The target is a bacterial DUF6924 domain-containing protein.

Target sequence: MDSQTEQNPWVIRSDFSDTAKWEHICKLISAPQGEDEFFAHVQYVNDSKYQGHSPQDLVLSLPDTYRHEFCFVVDQECVQKQEHPLLVIGFYPSDDESFGRLPRDTPPSDILTFRALPSQIQGIENNLSIANMDYEDFSDSVDGDGIFRGFS

Starting minibinder sequence: STERLEWLLAHAVEILAVQDPGQKGLIDEVRAILESGEVDAPENQEIIEEFISKMPEDSRARKFLQSALDEVR

In silico complex, binder last:
Amino acid sequence: MDSQTEQNPWVIRSDFSDTAKWEHICKLISAPQGEDEFFAHVQYVNDSKYQGHSPQDLVLSLPDTYRHEFCFVVDQECVQKQEHPLLVIGFYPSDDESFGRLPRDTPPSDILTFRALPSQIQGIENNLSIANMDYEDFSDSVDGDGIFRGFS
Amino acid sequence: STERLEWLLAHAVEILAVQDPGQKGLIDEVRAILESGEVDAPENQEIIEEFISKMPEDSRARKFLQSALDEVR
Repeated sequence: MDSQTEQNPWVIRSDFSDTAKWEHICKLISAPQGEDEFFAHVQYVNDSKYQGHSPQDLVLSLPDTYRHEFCFVVDQECVQKQEHPLLVIGFYPSDDESFGRLPRDTPPSDILTFRALPSQIQGIENNLSIANMDYEDFSDSVDGDGIFRGFS
Repeated sequence: STERLEWLLAHAVEILAVQDPGQKGLIDEVRAILESGEVDAPENQEIIEEFISKMPEDSRARKFLQSALDEVR
């Protein structure tokens, strides 16, 4: 793993019931998207300490070296549902006084979630990682079932 | 320093391809620079600067890219 990969946001395994499904979902996320074959720049975190964590518990357990305000989770719902919708956790500061805070200092009120298809992780990651779009641009565009399947 | 510029450019080519597909030629030039790893060569920095100018003027992404390029120079 090179130093550029260490800059990447995380895809975190939190359901350990089915390794083959985890590996399949990771392949779906990593698949090149579109005719230009763009891809998500993510690290896959397969560490049992994250098993069964709620979004709050997961954010609070992120290392102090984690510098993004979002992450992706392959949890039980993601594994069990046919479309494999990932949990997208956002924990952006709600005010300027919280700028630069560590993940473990995140108040519950700043933790937001929505679901997204594996094929959509590329676009979400690319835009959020360099602040080209805001978290709300995606969360406000989910379908009626709470899953982001692309912009219409 | 060059690693940050490369990381930002890798993201930005995908963004510009969606936002302004008419810039395919410039996007392809930046992708070639990324594959070569020669982001600090002067002629490549001119191409990168032109690419940055195509990003939305008020975007944070453009500001991050410009700052990263300045650090390489």

All structures and effects on binding described here are computed, not measured.

The first mutant combines E14R and A61L. On binder helix 1, Glu14 lies against the target's Phe38 and hydrogen bonds to its Gln122, Asn126 and Phe39 backbone, while Ala61, on binder helix 4, touches target Ile130. The pair is predicted to be severely damaging. No reliable bound arrangement emerges; either larger side chain might crowd the interface, but their effects cannot be separated.

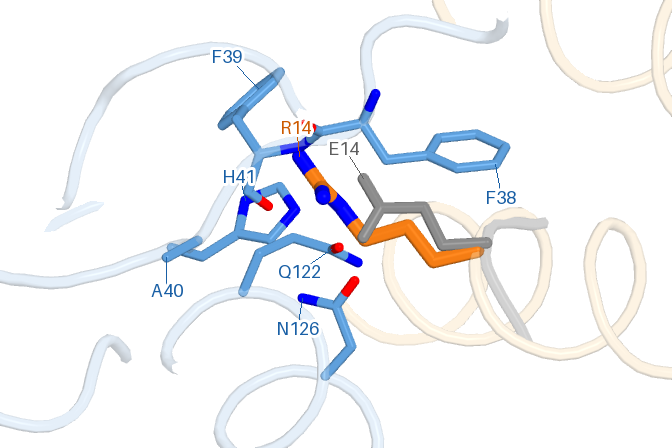
E14R overlaid on the earlier pose near target Phe38, Gln122 and Asn126, with the old side chain gray, the new one orange and target residues blue. Throughout, dashed lines are the polar contacts of just the one model drawn; only those that persist from model to model count as bonds in the text.

H11T replaces a helix 1 histidine that contacts target His41, Asn126 and Ile130 and hydrogen bonds to target Glu125. This mutant is expected to be a much weaker binder than the starting design, which remains the current lead. Its placement is uncertain, but threonine is probably too short to reach the same partners.

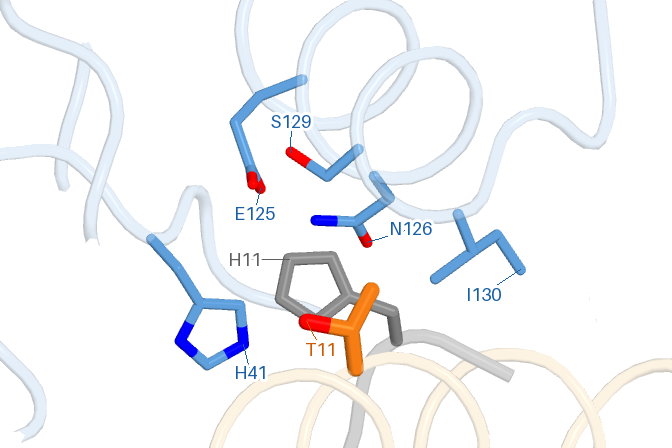
H11T beside target His41, Glu125, Asn126 and Ile130.

V13Q puts a polar amide on helix 1 where valine only grazes target Phe38. It comes out behind in the prediction. With no dependable model of the complex, the cause is unclear, though a compact nonpolar group may better suit the edge of that ring.

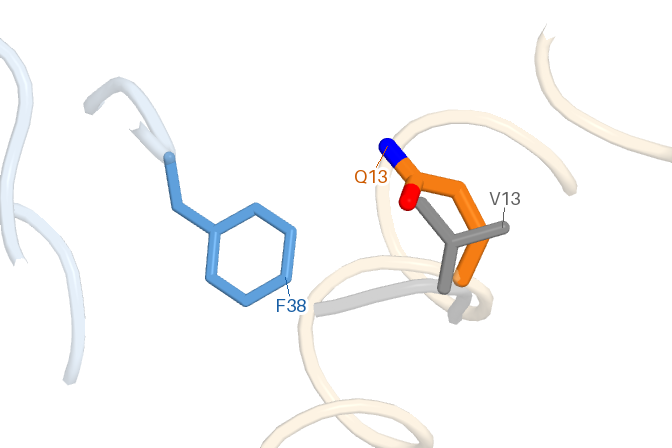
V13Q next to target Phe38.

On helix 4, F64D exchanges a phenylalanine resting on target Ile130 for a small acid. The swap is predicted to be advantageous, and the mutant becomes the current lead. Binder Asp64 makes no lasting target contact, and binder Arg60 loses its salt bridge to target Asp134, so the contacts do not explain the gain.

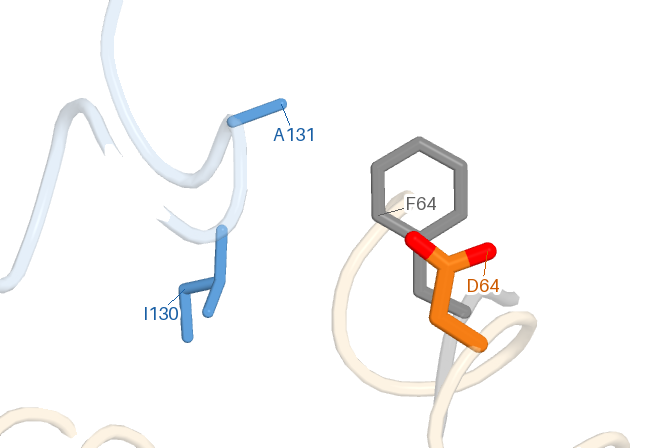
F64D with target Ile130 and Ala131.

H11R and I15V alter neighbouring turns of helix 1. Binder His11 meets target His41, Glu125, Asn126 and Ile130, while binder Ile15 lies against target Asn126, Asn127 and Asn132. Together the swaps are predicted to stabilize the complex greatly, and both are carried forward. The arginine keeps the histidine's neighbours, forms a salt bridge with target Glu125 and hydrogen bonds to the target's Asn8 and His41 backbone. The valine settles against target Ile130 and Asn132. Elsewhere, binder Trp7 gains a hydrogen bond to the backbone of target Gln7, and binder Glu3 loses one to target Ser3. Arginine's reach and charge plausibly suit this polar site, although neither swap is tested alone.

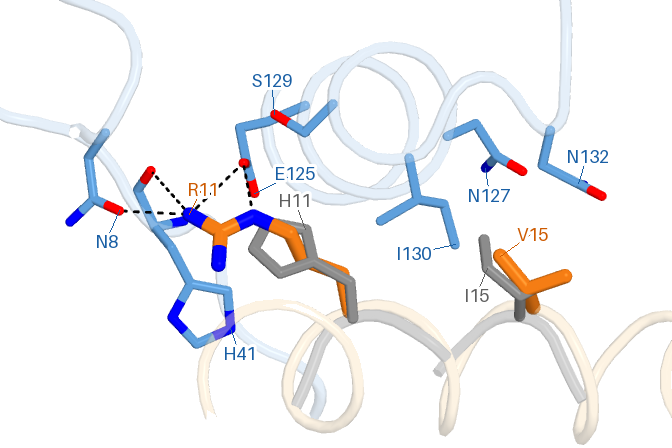
H11R and I15V among target Asn8, His41, Glu125, Ile130 and Asn132.

In the current lead, binder Glu14 rests only on target Phe38, and E14W puts a large aromatic ring in its place. The swap is predicted to be very harmful. The binder no longer has a well-defined position, perhaps because the indole cannot fit between target Phe38 and the helix bearing target Asn126.

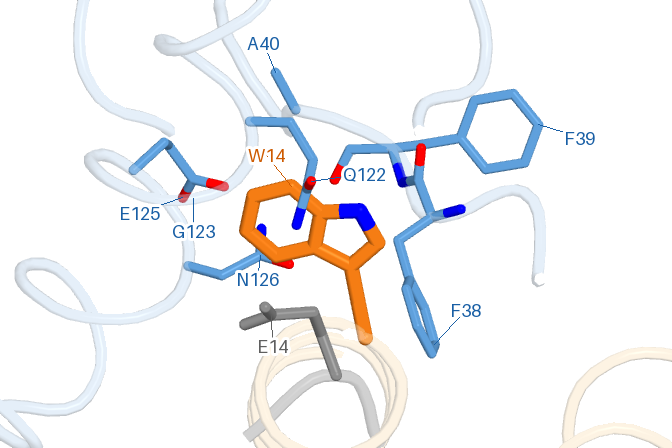
E14W overlaid on the earlier pose, with target Phe38, Gln122 and Asn126.

The next mutant pairs K24Y, at a helix 2 lysine that forms a salt bridge with target Asp36, and A61V, at the alanine touching target Ile130. It comes out far behind in the prediction. The tyrosine finds no stable partner, and the valine contacts target Ile130 and Asn132. The binder shifts, and its Trp7 loses contacts with target Asn8, His68 and the Gln7 backbone. The missing salt bridge, the added bulk on helix 4, or both could be responsible.

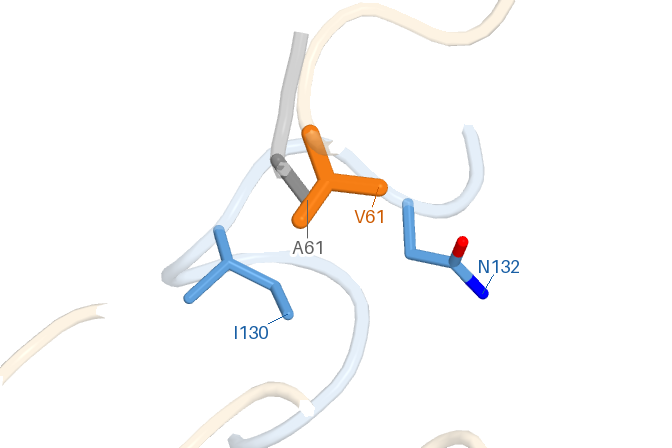
A61V against target Ile130 and Asn132.

E14V trades the glutamate beside target Phe38 for a small branched hydrocarbon. The swap is predicted to be tolerated, with no clear gain, and is not kept. Valine touches target Phe38 and Asn126, but binder Val13 leaves that ring and the binder's Ala10 backbone loses a hydrogen bond to target His41. These changes may roughly cancel.

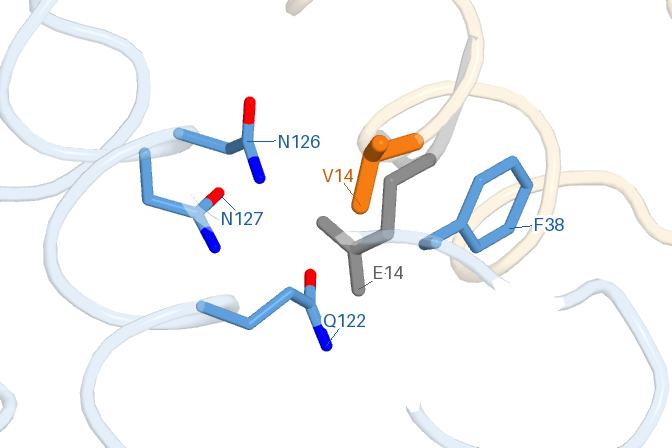
E14V near target Phe38 and Asn126.

V13Y enlarges a valine that sits against target Phe38 in the current lead. The mutant is expected to be a weaker binder. Tyrosine still meets the ring, but binder Arg31 loses its contacts with target Phe38 and the Glu37 backbone, and binder Val15 parts from target Ile130. The larger side chain seems to disturb other contacts without adding a partner.

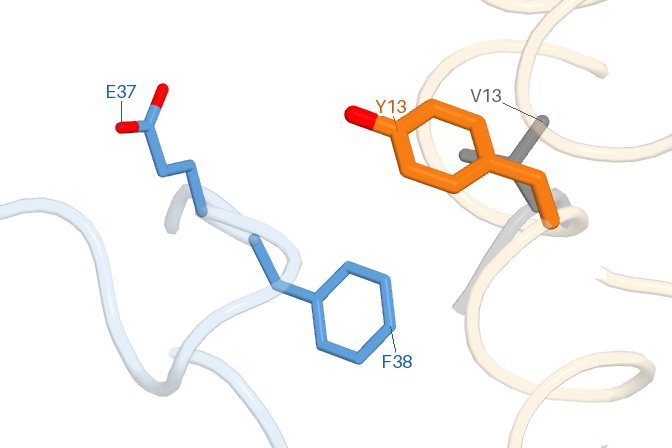
V13Y alongside target Glu37 and Phe38.

E3D shortens an acid near the start of helix 1 that only brushes target Glu6. It is predicted to be harmless, and the current lead stands. Aspartate makes the same marginal contact, as seems reasonable for a conservative change at the rim of the interface.

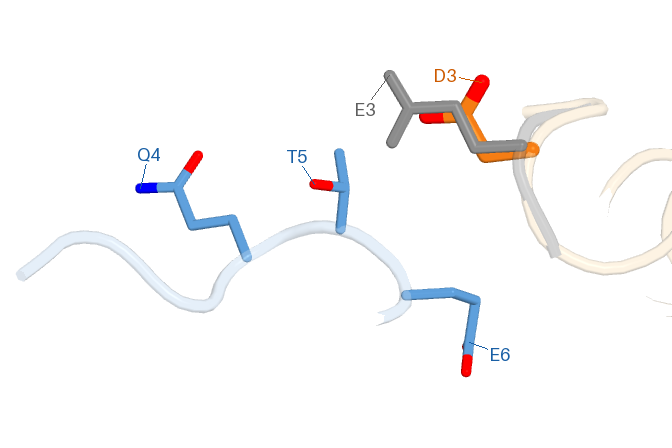
E3D with target Gln4, Thr5 and Glu6.

E14Q removes the charge from the glutamate lying on target Phe38 while preserving its length. This swap is predicted to be helpful and joins the current lead. Glutamine keeps that contact and also lies against target Asn126. A neutral amide may be easier than a carboxylate to shield from water between these residues.

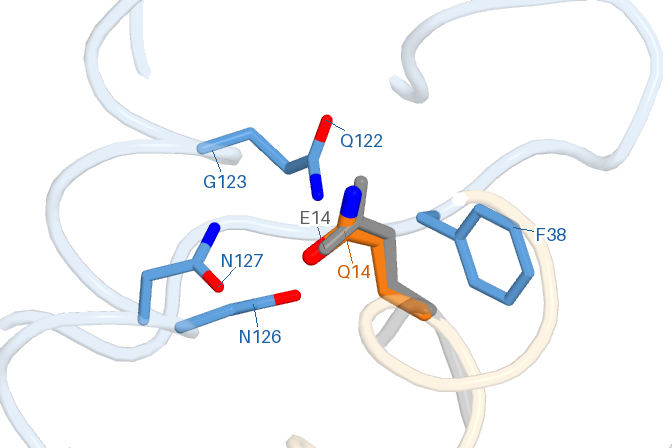
E14Q amid target Phe38, Gln122 and Asn126.

D64K reverses the charge of the helix 4 aspartate, which has no persistent target partner. The mutant comes out about level in the prediction and is not adopted. Lysine reaches target Ile130, binder Gln14 touches target Gln122, and binder Arg60 bonds to the target's Asp134 and Ala131 backbone. Since these additions bring no clear benefit, the sign of the charge here appears to matter little.

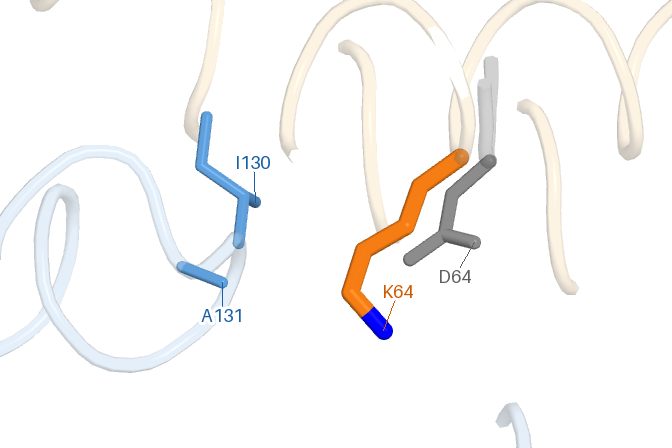
D64K near target Ile130 and Ala131.

E3D is now made in the lead carrying E14Q, where binder Glu3 skims target Gln4, Thr5 and Glu6. The swap is predicted to be neutral and is left out. The same faint contacts persist, suggesting that the length of this acid is unimportant.

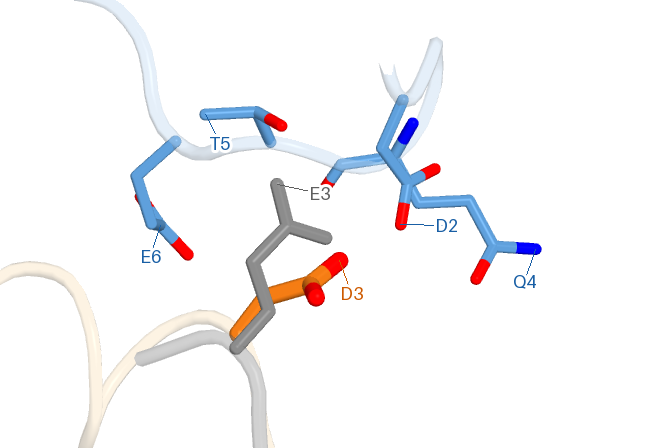
E3D beside target Asp2, Gln4, Thr5 and Glu6.

At the other end of helix 1, Q19W replaces a glutamine in slight contact with target Asn132. It is predicted to destabilize the complex. Tryptophan finds no consistent partner on the target and may simply leave a large nonpolar surface exposed.

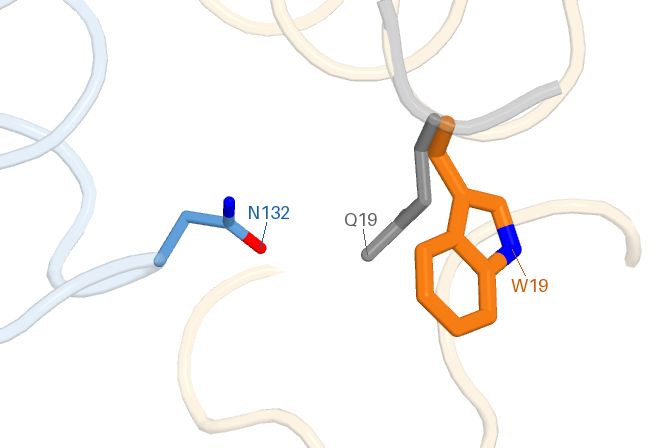
Q19W next to target Asn132.

V15R and A17F enlarge two helix 1 residues, the valine against target Ile130 and Asn132 and the alanine against target Phe38. The result is expected to be a far weaker binder. It cannot be placed reliably on the target. Both sites may have room only for small side chains, though either swap alone could account for the loss.

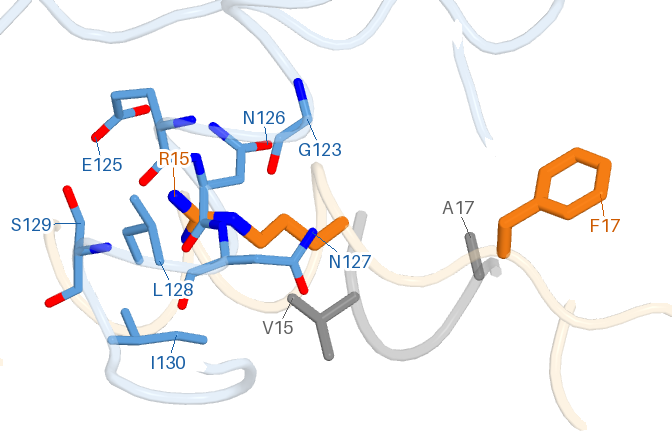
The V15R, A17F mutant overlaid on the earlier pose, with target Asn126, Asn127 and Ile130.

Q14L changes the glutamine between target Phe38 and Asn126, and A61E accompanies it at the alanine facing target Ile130. The combination is predicted to be highly damaging. No trustworthy complex is obtained. Pressing a carboxylate against a nonpolar isoleucine is a plausible cause, but the leucine may also contribute.

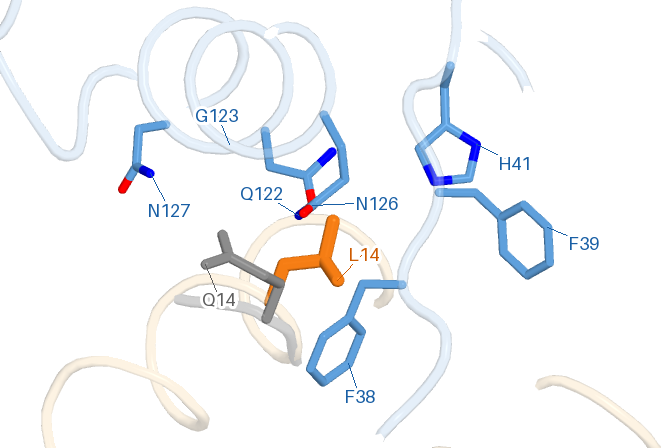
Q14L overlaid on the earlier pose, near target Phe38, Gln122 and Asn126.

Q14N keeps the amide that lies against target Phe38 and Asn126 but shortens its side chain by one carbon. The prediction puts this mutant far behind the current lead. Asparagine still touches the ring and hydrogen bonds to target Asn126, yet binder Val13 loses target Phe38, and binder Arg31 loses its hydrogen bonds to the backbone of target Asp36 and Glu37. Accommodating the shorter amide may spoil the fit along that target loop.

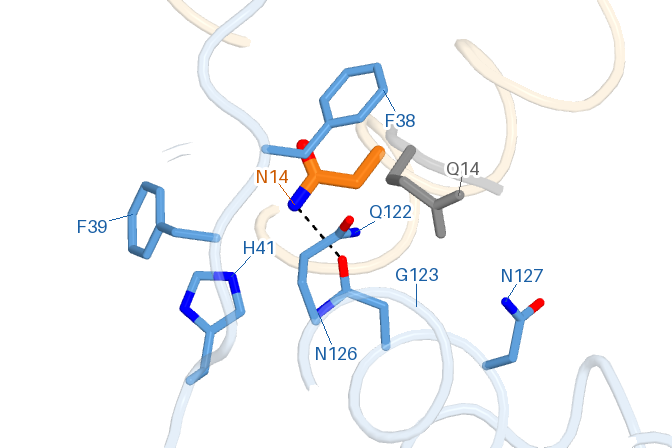
Q14N with target Phe38, His41, Gln122 and Asn126.

R4A and R11E replace two helix 1 arginines. Binder Arg4 leans on target Glu6, while binder Arg11 pairs with target Glu125 and hydrogen bonds to the target's Asn8 and His41 backbone. The swaps are predicted to destabilize the complex severely. The bound arrangement is unresolved; repulsion between the new glutamate and target Glu125 is a likely factor, though the share due to R4A is unknown.

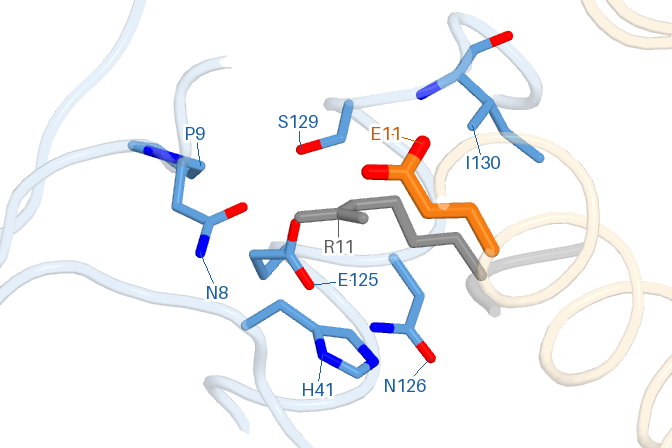
R11E overlaid on the earlier pose, among target Asn8, His41 and Glu125.

W7I replaces the helix 1 tryptophan that nestles against target Glu6, Gln7, His68 and Ser129 and hydrogen bonds to the target's Asn8 and Gln7 backbone. It is predicted to be strongly harmful. Isoleucine holds none of these contacts, and new ones further along the helix do not compensate. The site probably needs the indole's broad face and hydrogen bond donor.

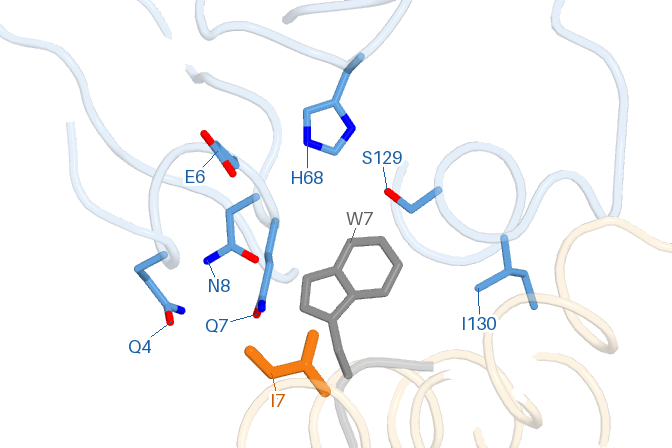
W7I near target Glu6, Gln7, Asn8, His68 and Ser129.

The best design overall carries H11R, E14Q, I15V and F64D. Its interface is modelled with confidence, and it is expected to be a much stronger binder than the starting design.

Final sequence: STERLEWLLARAVQVLAVQDPGQKGLIDEVRAILESGEVDAPENQEIIEEFISKMPEDSRARKDLQSALDEVR

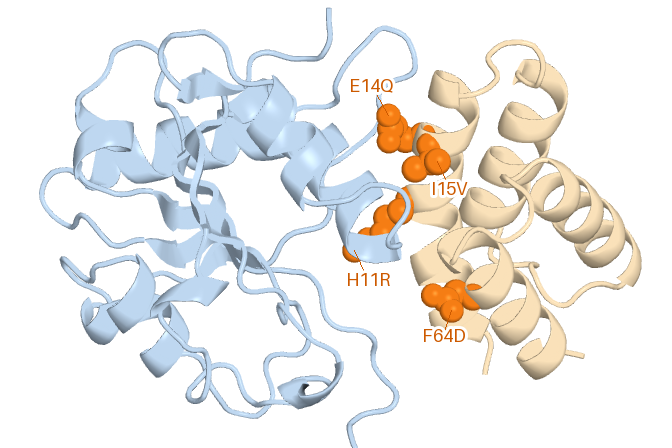
The whole final complex, with the target pale blue, the binder pale orange and the side chains that differ from the start as orange spheres.

Against this target, the predictions favor a binder whose first helix carries most of the interface. They favor tryptophan at binder position 7, lying among target Gln7, Asn8 and His68, and arginine at 11, reaching target Glu125, together with valine at 15 against target Ile130. Binder position 14 does best with glutamine between target Phe38 and Asn126. Glutamate and valine are workable there, whereas tryptophan and asparagine fare much worse.

The preferred design also keeps the binder's small Val13 and Ala17 against target Phe38 and its Ala61 against target Ile130, while its Lys24 and Arg31 hold the target loop around Asp36. Support for binder positions 17, 24 and 61 comes only from paired swaps, and for 31 only from contacts. Binder position 64 is better served by a charged residue of either sign than by phenylalanine, and position 3 accepts either acid. The predictions argue against trimming the side chains at binder positions 7 and 11, against enlarging those at 13 and 19, and, less certainly, against adding bulk or charge at 15, 17 and 61.